# Side-chain replacements in a minibinder against a DUF11 protein

The target is a DUF11 domain-containing protein from Alphaproteobacteria.

Target sequence: MRNLLLFGSLACLAAGGVAANSGVAIEKSVYVERADVRAGKPVRALEPAEEVRKGDTVVLMLEWNAPGRERSFTVSSRVPRDLAFQRSGGKAPQVSIDGGRNWGDLAELRIGARRASPEDVTHLRWQVSNAEAALGRGVLTYSAIVR

Starting binder sequence: MEEVRILSITPNPLDPNKAEVTVMARKGDIIPFLTFEIPKEEYDKVKDGTNEEARKKLYKKALKEAKELIKLFQ

Modelled complex:
């Protein structure tokens, strides 16, 4: 098995996340965030995730394109079991900790008497508003830690 | 070929009068990125996506930041 099986599992996110409707194309990519110094300045970059190890942070990027669309839509994504959700990169998703049965803000979800942690997240979904959809394209991201 | 996109615009957790803009610049297989600040007033104009003039102004700022960033990846 290649060390990239984790990313093969991330390809399964595409099968679960695009069902919103026709006319919205989703491109999914997985990166590793690197910190570096160039010309004496600290810089950061996302690089293709070719080999990852337990404890590495990865960034999942969903690029959507919906030319001519005027209606809102939802983008859904499953967090692979080999990844522990960390945080979204910008636009906040609703999350699920129970396989997509119940959804909400992470801070409001509970497991028994305790509040859910990012590691409990199993699914993400973003609502793309009418105004956002009218722009025709956008980017959604989240980070996760390799288990 | 360079492609510059705004990844996120979020309120600054340490300064309520500012927001943070994260910009990426695709260069081949890598995506350099950085975060810069804008006044909360500018964030309020763009947060719901309906103010085209404000979005264009923000994108121009993002392009300037991205061009400087890309030079470091030469």
């Amino acid at each position: 098995m290649r060390n990239l099986l984790l990313f093969g599992s991330l390809a399964c996110l595409a099968a679960g996340g695009v069902a919103a409707n026709s006319g919205v194309a989703i491109e999914k990519s997985v990166y590793v965030e690197r910190a570096d110094v160039r010309a004496g300045k600290p810089v950061r970059a996302l690089e293709p995730a070719e080999e990852v190890r337990k404890g590495d942070t990865v960034v999942l990027m969903l690029e959507w394109n919906a030319p001519g669309r005027e209606r809102s839509f939802t983008v859904s994504s499953r967090v692979p079991r080999d990844l522990a959700f960390q945080r979204s990169g910008g636009k906040a998703p609703q999350v699920s900790i129970d396989g997509g049965r119940n959804w909400g803000d992470l801070a409001e979800l509970r497991i028994g008497a305790r509040r859910a942690s990012p590691e409990d997240v199993t699914h993400l979904r973003w609502q793309v508003s009418n105004a956002e959809a009218a722009l025709g394209r956008g980017v959604l991201t989240y980070s996760a830690i390799v288990r | 070929m360079e492609e510059v996109r705004i990844l996120s615009i979020t309120p600054n957790p340490l300064d309520p009068n500012k927001a943070e803009v994260t910009v990426m610049a695709r260069k081949g297989d890598i995506i350099p990125f950085l975060t810069f600040e804008i006044p909360k007033e500018e964030y309020d104009k763009v947060k719901d996506g309906t103010n085209e003039e404000a979005r264009k102004k923000l994108y121009k700022k993002a392009l300037k930041e991205a061009k400087e960033l890309i030079k470091l990846f030469q």

All structures and binding effects described here are computed predictions, not laboratory measurements.

1. Problem: The template, meaning the best design so far, is initially the starting binder. Its strand residue F33 lies against target E33, R44, A45 and L46, with a backbone hydrogen bond to R44, while its helix residue R55 grazes target L135. Evaluate the effect of F33G + R55L on affinity. Solution: Predicted affinity decreases sharply, and no reliable complex emerges. Glycine probably both strips away packing and loosens the strand, though its effect is not isolated.

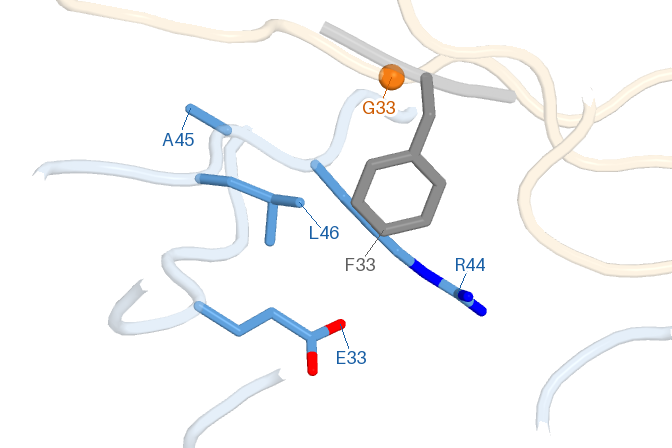
F33G beside target E33, R44, A45 and L46, with the old side chain gray, the new residue orange and the target blue. Each close-up shows one of several predicted models, with close polar atoms joined by dashes; only those that persist from model to model count as bonds in the text.

2. Problem: Binder M24, on a strand, touches target M61, and binder F73, on a helix, meets target R38, V43 and A45. How does M24Y + F73I look for binding? Solution: Poor; predicted binding deteriorates greatly, leaving the binder's placement uncertain. Tyrosine may crowd one site while isoleucine underfills the other.

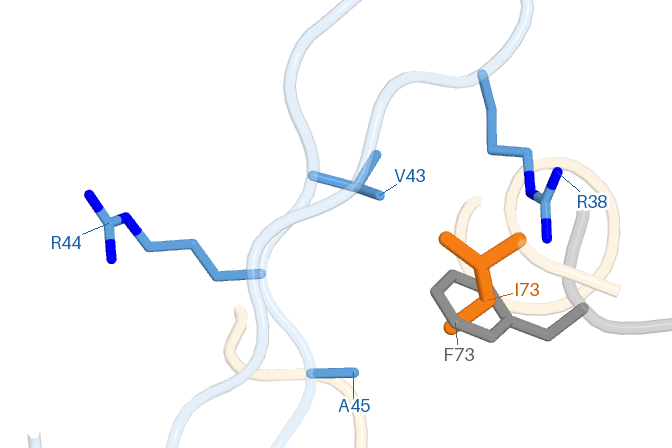
F73I near target R38, V43, R44 and A45.

3. Problem: Binder F33 and F73 both rest on the target stretch from V43 to L46. Is the F33Y + F73Y candidate better, worse or the same as the template? Solution: Far worse in the prediction, without a dependable binding arrangement. Each ring gains only a hydroxyl, so at least one site may accommodate that polar group poorly.

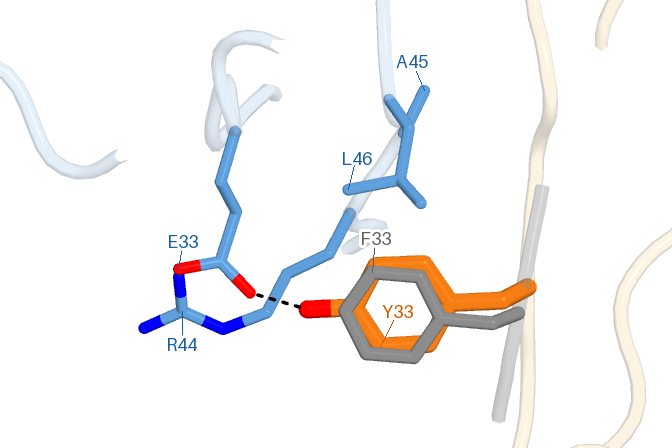
F33Y near target E33, R44, A45 and L46.

4. Problem: Binder strand residue T10 has no lasting target contact, while helix residue L72 leans on target K41 and V43. Does T10Y + L72D make the binder less sticky? Solution: Yes, it is predicted to be much less sticky, and cannot be placed with confidence. Short, charged aspartate is plausibly a poor substitute for leucine against valine.

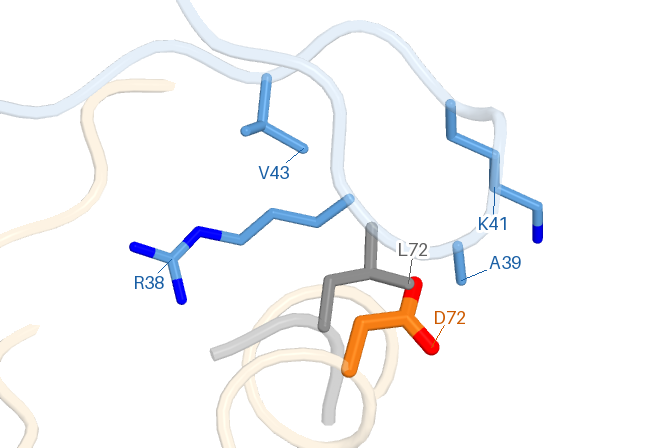
L72D overlaid on the template's pose, near target R38, A39, K41 and V43.

5. Problem: In the binder's loops, E3 sits near the like-charged target E63, and D29 touches target P48. Is E3Q + D29H likely to harm binding? Solution: Yes, it is predicted to be harmful. H29 keeps the proline contact and Q3 has no steady partner, while binder R26 loses its hydrogen bond to target Y31 and salt bridge to target E63. Those losses may outweigh any relief of repulsion.

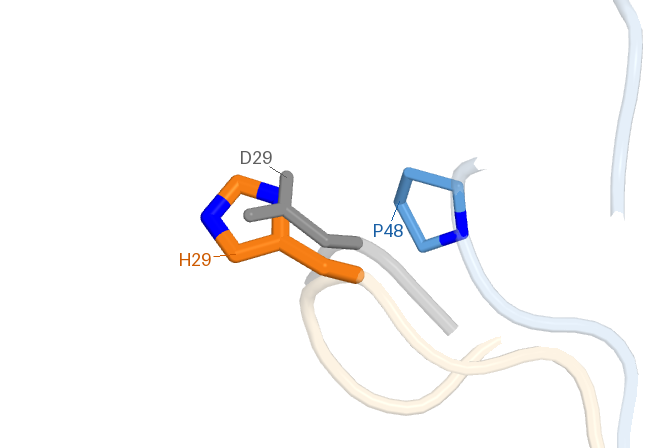
D29H beside target P48.

6. Problem: Binder strand residue P32 brushes target R44 and A45, and binder L72 contacts target K41 and V43. Evaluate the effect of P32M + L72Y on affinity. Solution: Computed affinity decreases steeply, with no trustworthy pose. The ring may be too bulky at position 72, or proline may help shape the strand.

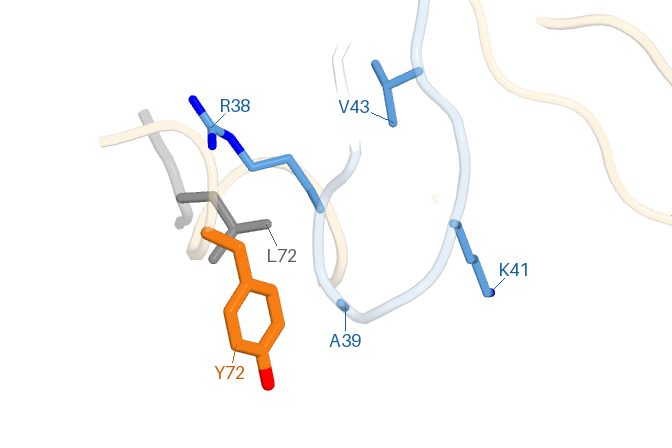
L72Y near target R38, A39, K41 and V43.

7. Problem: Binder E3 lies near target E63; binder strand residue I31 rests against target Y31 and pairs its backbone with target L46. Is E3D + I31Q better, worse or the same for binding? Solution: Worse, as modelled. D3 finds no steady partner. Q31 keeps the old contacts and hydrogen-bonds to target Y31, but binder R26 loses its bonds to target Y31 and E63. Glutamine may compete with that arginine, so a new hydrogen bond need not be a net gain.

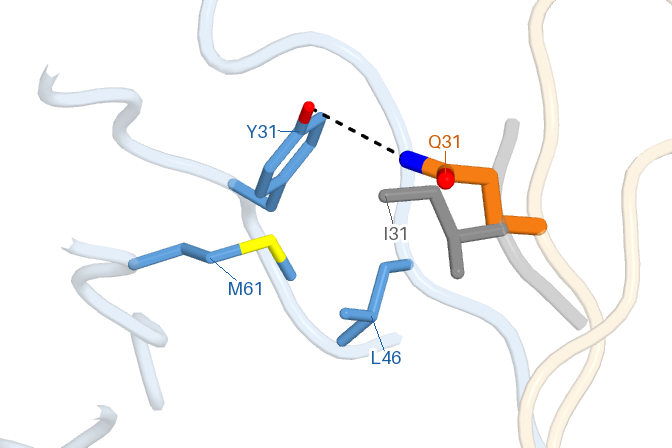
I31Q near target Y31, L46 and M61.

8. Problem: Binder M24 meets target M61, and binder F33 covers target E33 and R44 to L46. How does M24N + F33D look for binding? Solution: Poor; predicted binding deteriorates severely, and the docking is unresolved. Both replacements remove hydrophobic surface, and aspartate may also repel target E33.

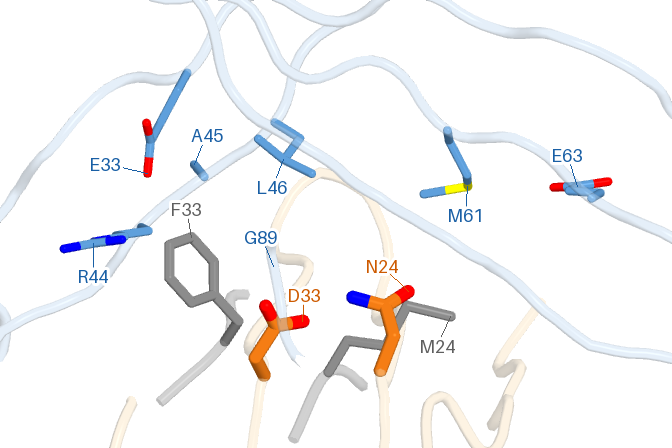
M24N + F33D with target E33, R44, A45, L46 and M61.

9. Problem: Binder M24 contacts target M61, while binder R55 only skims target L135. Does M24R + R55F make the binder less sticky? Solution: Yes, much less sticky by prediction, with no convincing complex. A charge against methionine is a plausible cause, and could mask any benefit from phenylalanine.

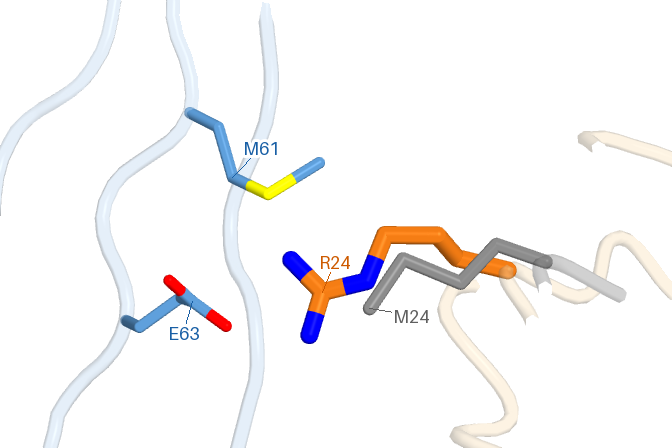
M24R overlaid on the template's pose, near target M61 and E63.

10. Problem: Binder loop residue R26 hydrogen-bonds to target Y31 and forms a salt bridge with target E63; binder P32 lightly touches target R44 and A45. Is R26V + P32Y likely to harm binding? Solution: Yes, the expected harm is large, and the pose is uncertain. Valine cannot supply arginine's polar bonds, which may explain the result, although losing proline could contribute.

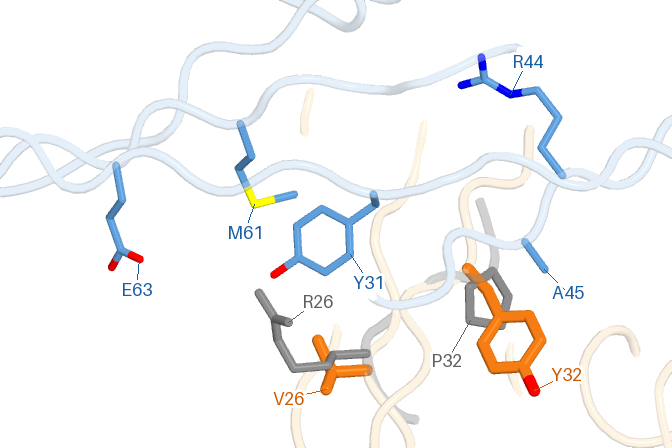
R26V + P32Y with target Y31, R44, A45, M61 and E63.

11. Problem: Binder P32 grazes target R44 and A45, and binder L72 sits against target K41 and V43. Evaluate the effect of P32A + L72Q on affinity. Solution: Predicted affinity decreases greatly, with no reliable contacts to inspect. Polar glutamine may suit the leucine site poorly, but the proline replacement again confounds the reading.

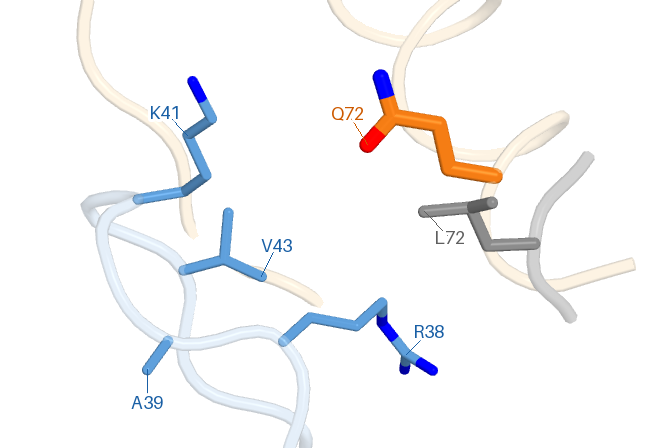
L72Q near target R38, A39, K41 and V43.

12. Problem: Binder I31 touches target Y31 and pairs with the backbone of target L46, while binder R55 scarcely reaches target L135. How does I31V + R55Y look for binding? Solution: Promising: predicted binding improves greatly, and this candidate becomes the template. V31 keeps the old contacts and adds packing against target L46 and M61, while Y55 lies along target helix residues A131, E132 and L135. Binder E2 and R5 gain hydrogen bonds to target R137 and W64, respectively. The ring probably suits that partly hydrophobic helix face, though neither replacement can be credited alone.

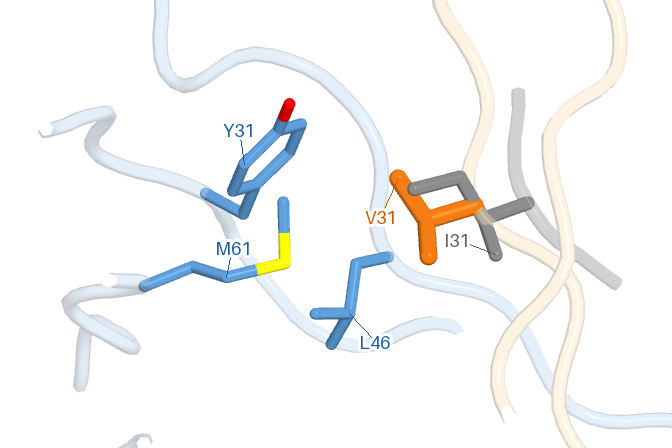
I31V near target Y31, L46 and M61.

13. Problem: Binder E3 now has no steady partner, and binder F73 meets target R38, V43 and A45. Is E3D + F73Y better, worse or the same as the template? Solution: Better in the prediction, and both replacements carry forward. D3 forms a salt bridge with target R137 despite lying near target E63, and Y73 preserves the ring's contacts. The bridge may help, but it is absent in candidate 7, so it appears to depend on the surrounding design. Tolerance of Y73 here casts suspicion on F33Y in candidate 3, although the templates differ.

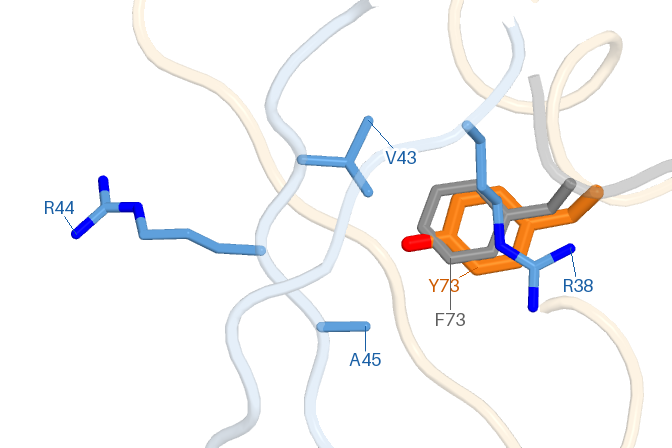
F73Y near target R38, V43, R44 and A45.

14. Problem: Binder strand residue R5 forms a salt bridge with target E63, hydrogen-bonds to target N65 and the backbones of W64 and G138, and lies along target R137 to V139. Binder T35, on another strand, brushes target R44. Does R5Y + T35W make the binder less sticky? Solution: Yes, less sticky as modelled. Y5 packs broadly and hydrogen-bonds to target E63 and R137, while W35 makes no lasting contact. The ring probably cannot make up for arginine's charge and backbone bonds.

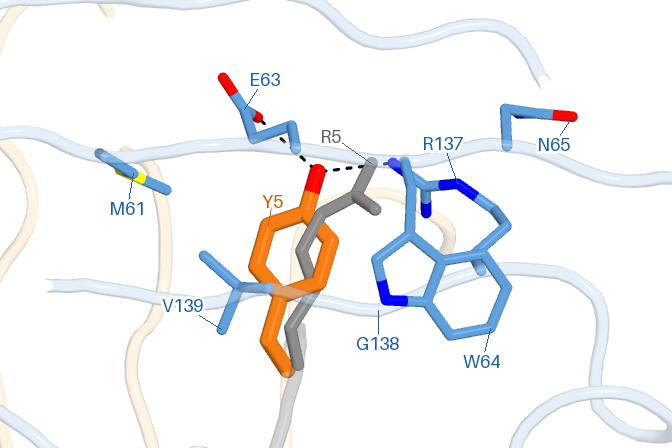
R5Y among target E63, W64, N65, R137, G138 and V139.

15. Problem: Binder V31 touches target Y31 and M61, and binder F33 covers target E33 and R44 to L46. Is V31I + F33I likely to harm binding? Solution: No, it is predicted to be about neutral, and the template stays. Both isoleucines keep the backbone pairing and most packing, losing the contact with target E33. Position 33 therefore seems not to need a ring here, and tolerance of I31 hints that Y55 matters more in candidate 12.

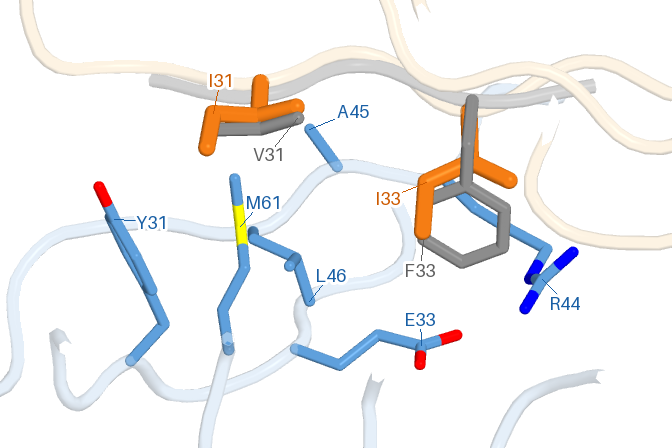
V31I + F33I with target Y31, E33, R44, A45, L46 and M61.

16. Problem: Binder R5 bonds to target E63, W64, N65 and G138, while binder helix residue Y59 rests on target L135. Evaluate the effect of R5D + Y59W on affinity. Solution: Predicted affinity decreases. W59 keeps the leucine contact, and D5 forms a salt bridge with target R137 while touching G138 and V139. That bridge seems insufficient to replace the longer arginine's network.

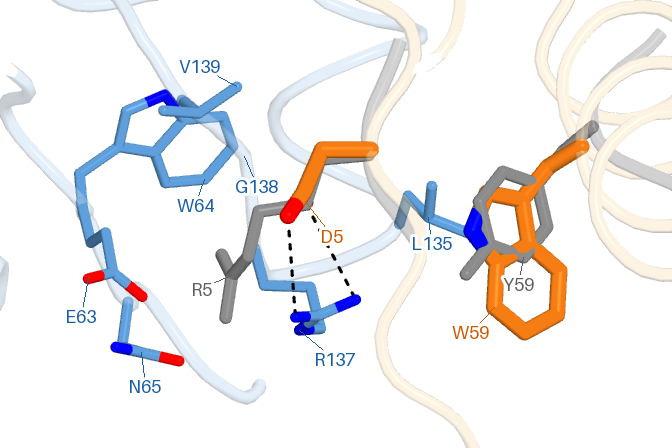
R5D + Y59W with target E63, N65, L135, R137 and V139.

17. Problem: Binder D3 pairs with target R137, and binder Y55 lies on target A131, E132 and L135. How does D3T + Y55I look for binding? Solution: Poor; computed binding deteriorates greatly. T3 has no steady partner, and I55 keeps target A131 and L135 but misses E132. The lost salt bridge and reduced helix coverage may both contribute.

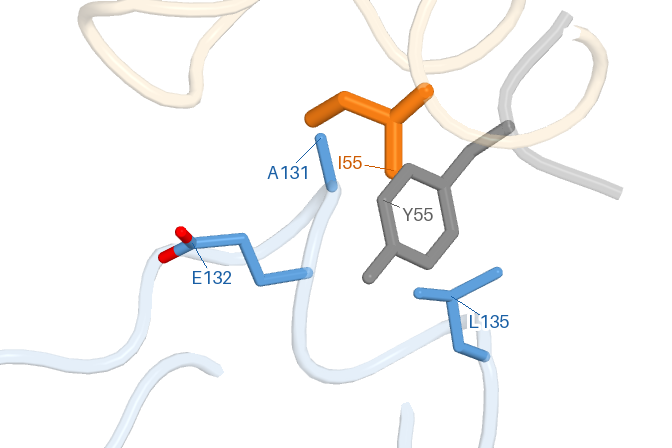
Y55I near target A131, E132 and L135.

18. Problem: Binder loop residue E2 hydrogen-bonds through its backbone to target R137, and binder helix residue E52 contacts target A131 and A134. Is E2S + E52N better, worse or the same as the template? Solution: About the same by prediction, so neither replacement is kept. S2 retains the backbone bond, while N52 only skims target N130, A131 and A134. Neither glutamate side chain appears essential.

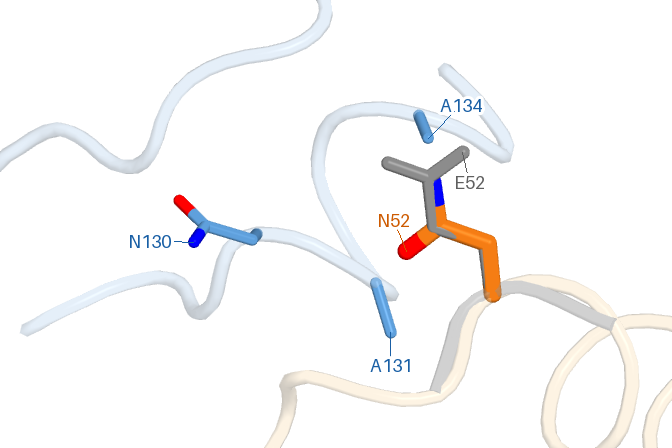
E52N near target N130, A131 and A134.

The best design overall is candidate 13, which carries E3D + I31V + R55Y + F73Y and is predicted to bind far better than the start.

Final binder sequence: MEDVRILSITPNPLDPNKAEVTVMARKGDIVPFLTFEIPKEEYDKVKDGTNEEAYKKLYKKALKEAKELIKLYQ

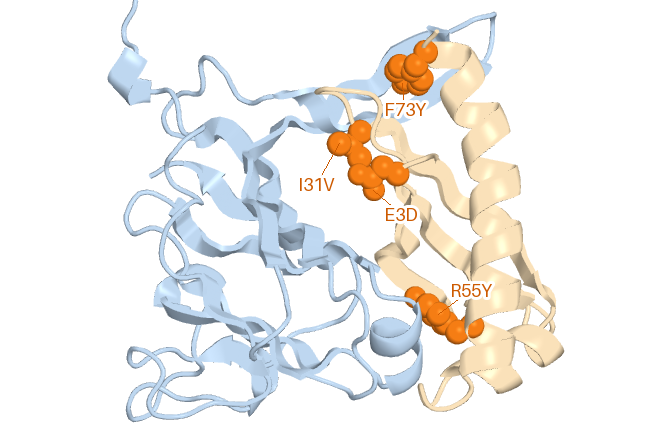
The final complex, with the target pale blue, the binder pale orange and side chains that differ from the start as orange spheres.

The predictions favor a binder strand whose positions 31 and 33 pair with the backbones of target L46 and R44 and carry hydrophobic side chains: valine or isoleucine at 31, phenylalanine or isoleucine at 33. Around it, they favor binder M24 against target M61, binder L72 beside target K41, and an aromatic ring at 73 over target V43 and A45. Binder Y55 covers the target helix around L135. The preferred polar contacts come from binder R5 and R26, both reaching target E63, and binder D3 facing target R137.

Because replacements come in pairs, individual preferences remain inferences. With that limit, the predictions disfavor losing either of those arginines or binder P32, placing polar or charged residues at 24 or 72, using glycine, aspartate or tyrosine at 33, and giving up D3 and Y55 together.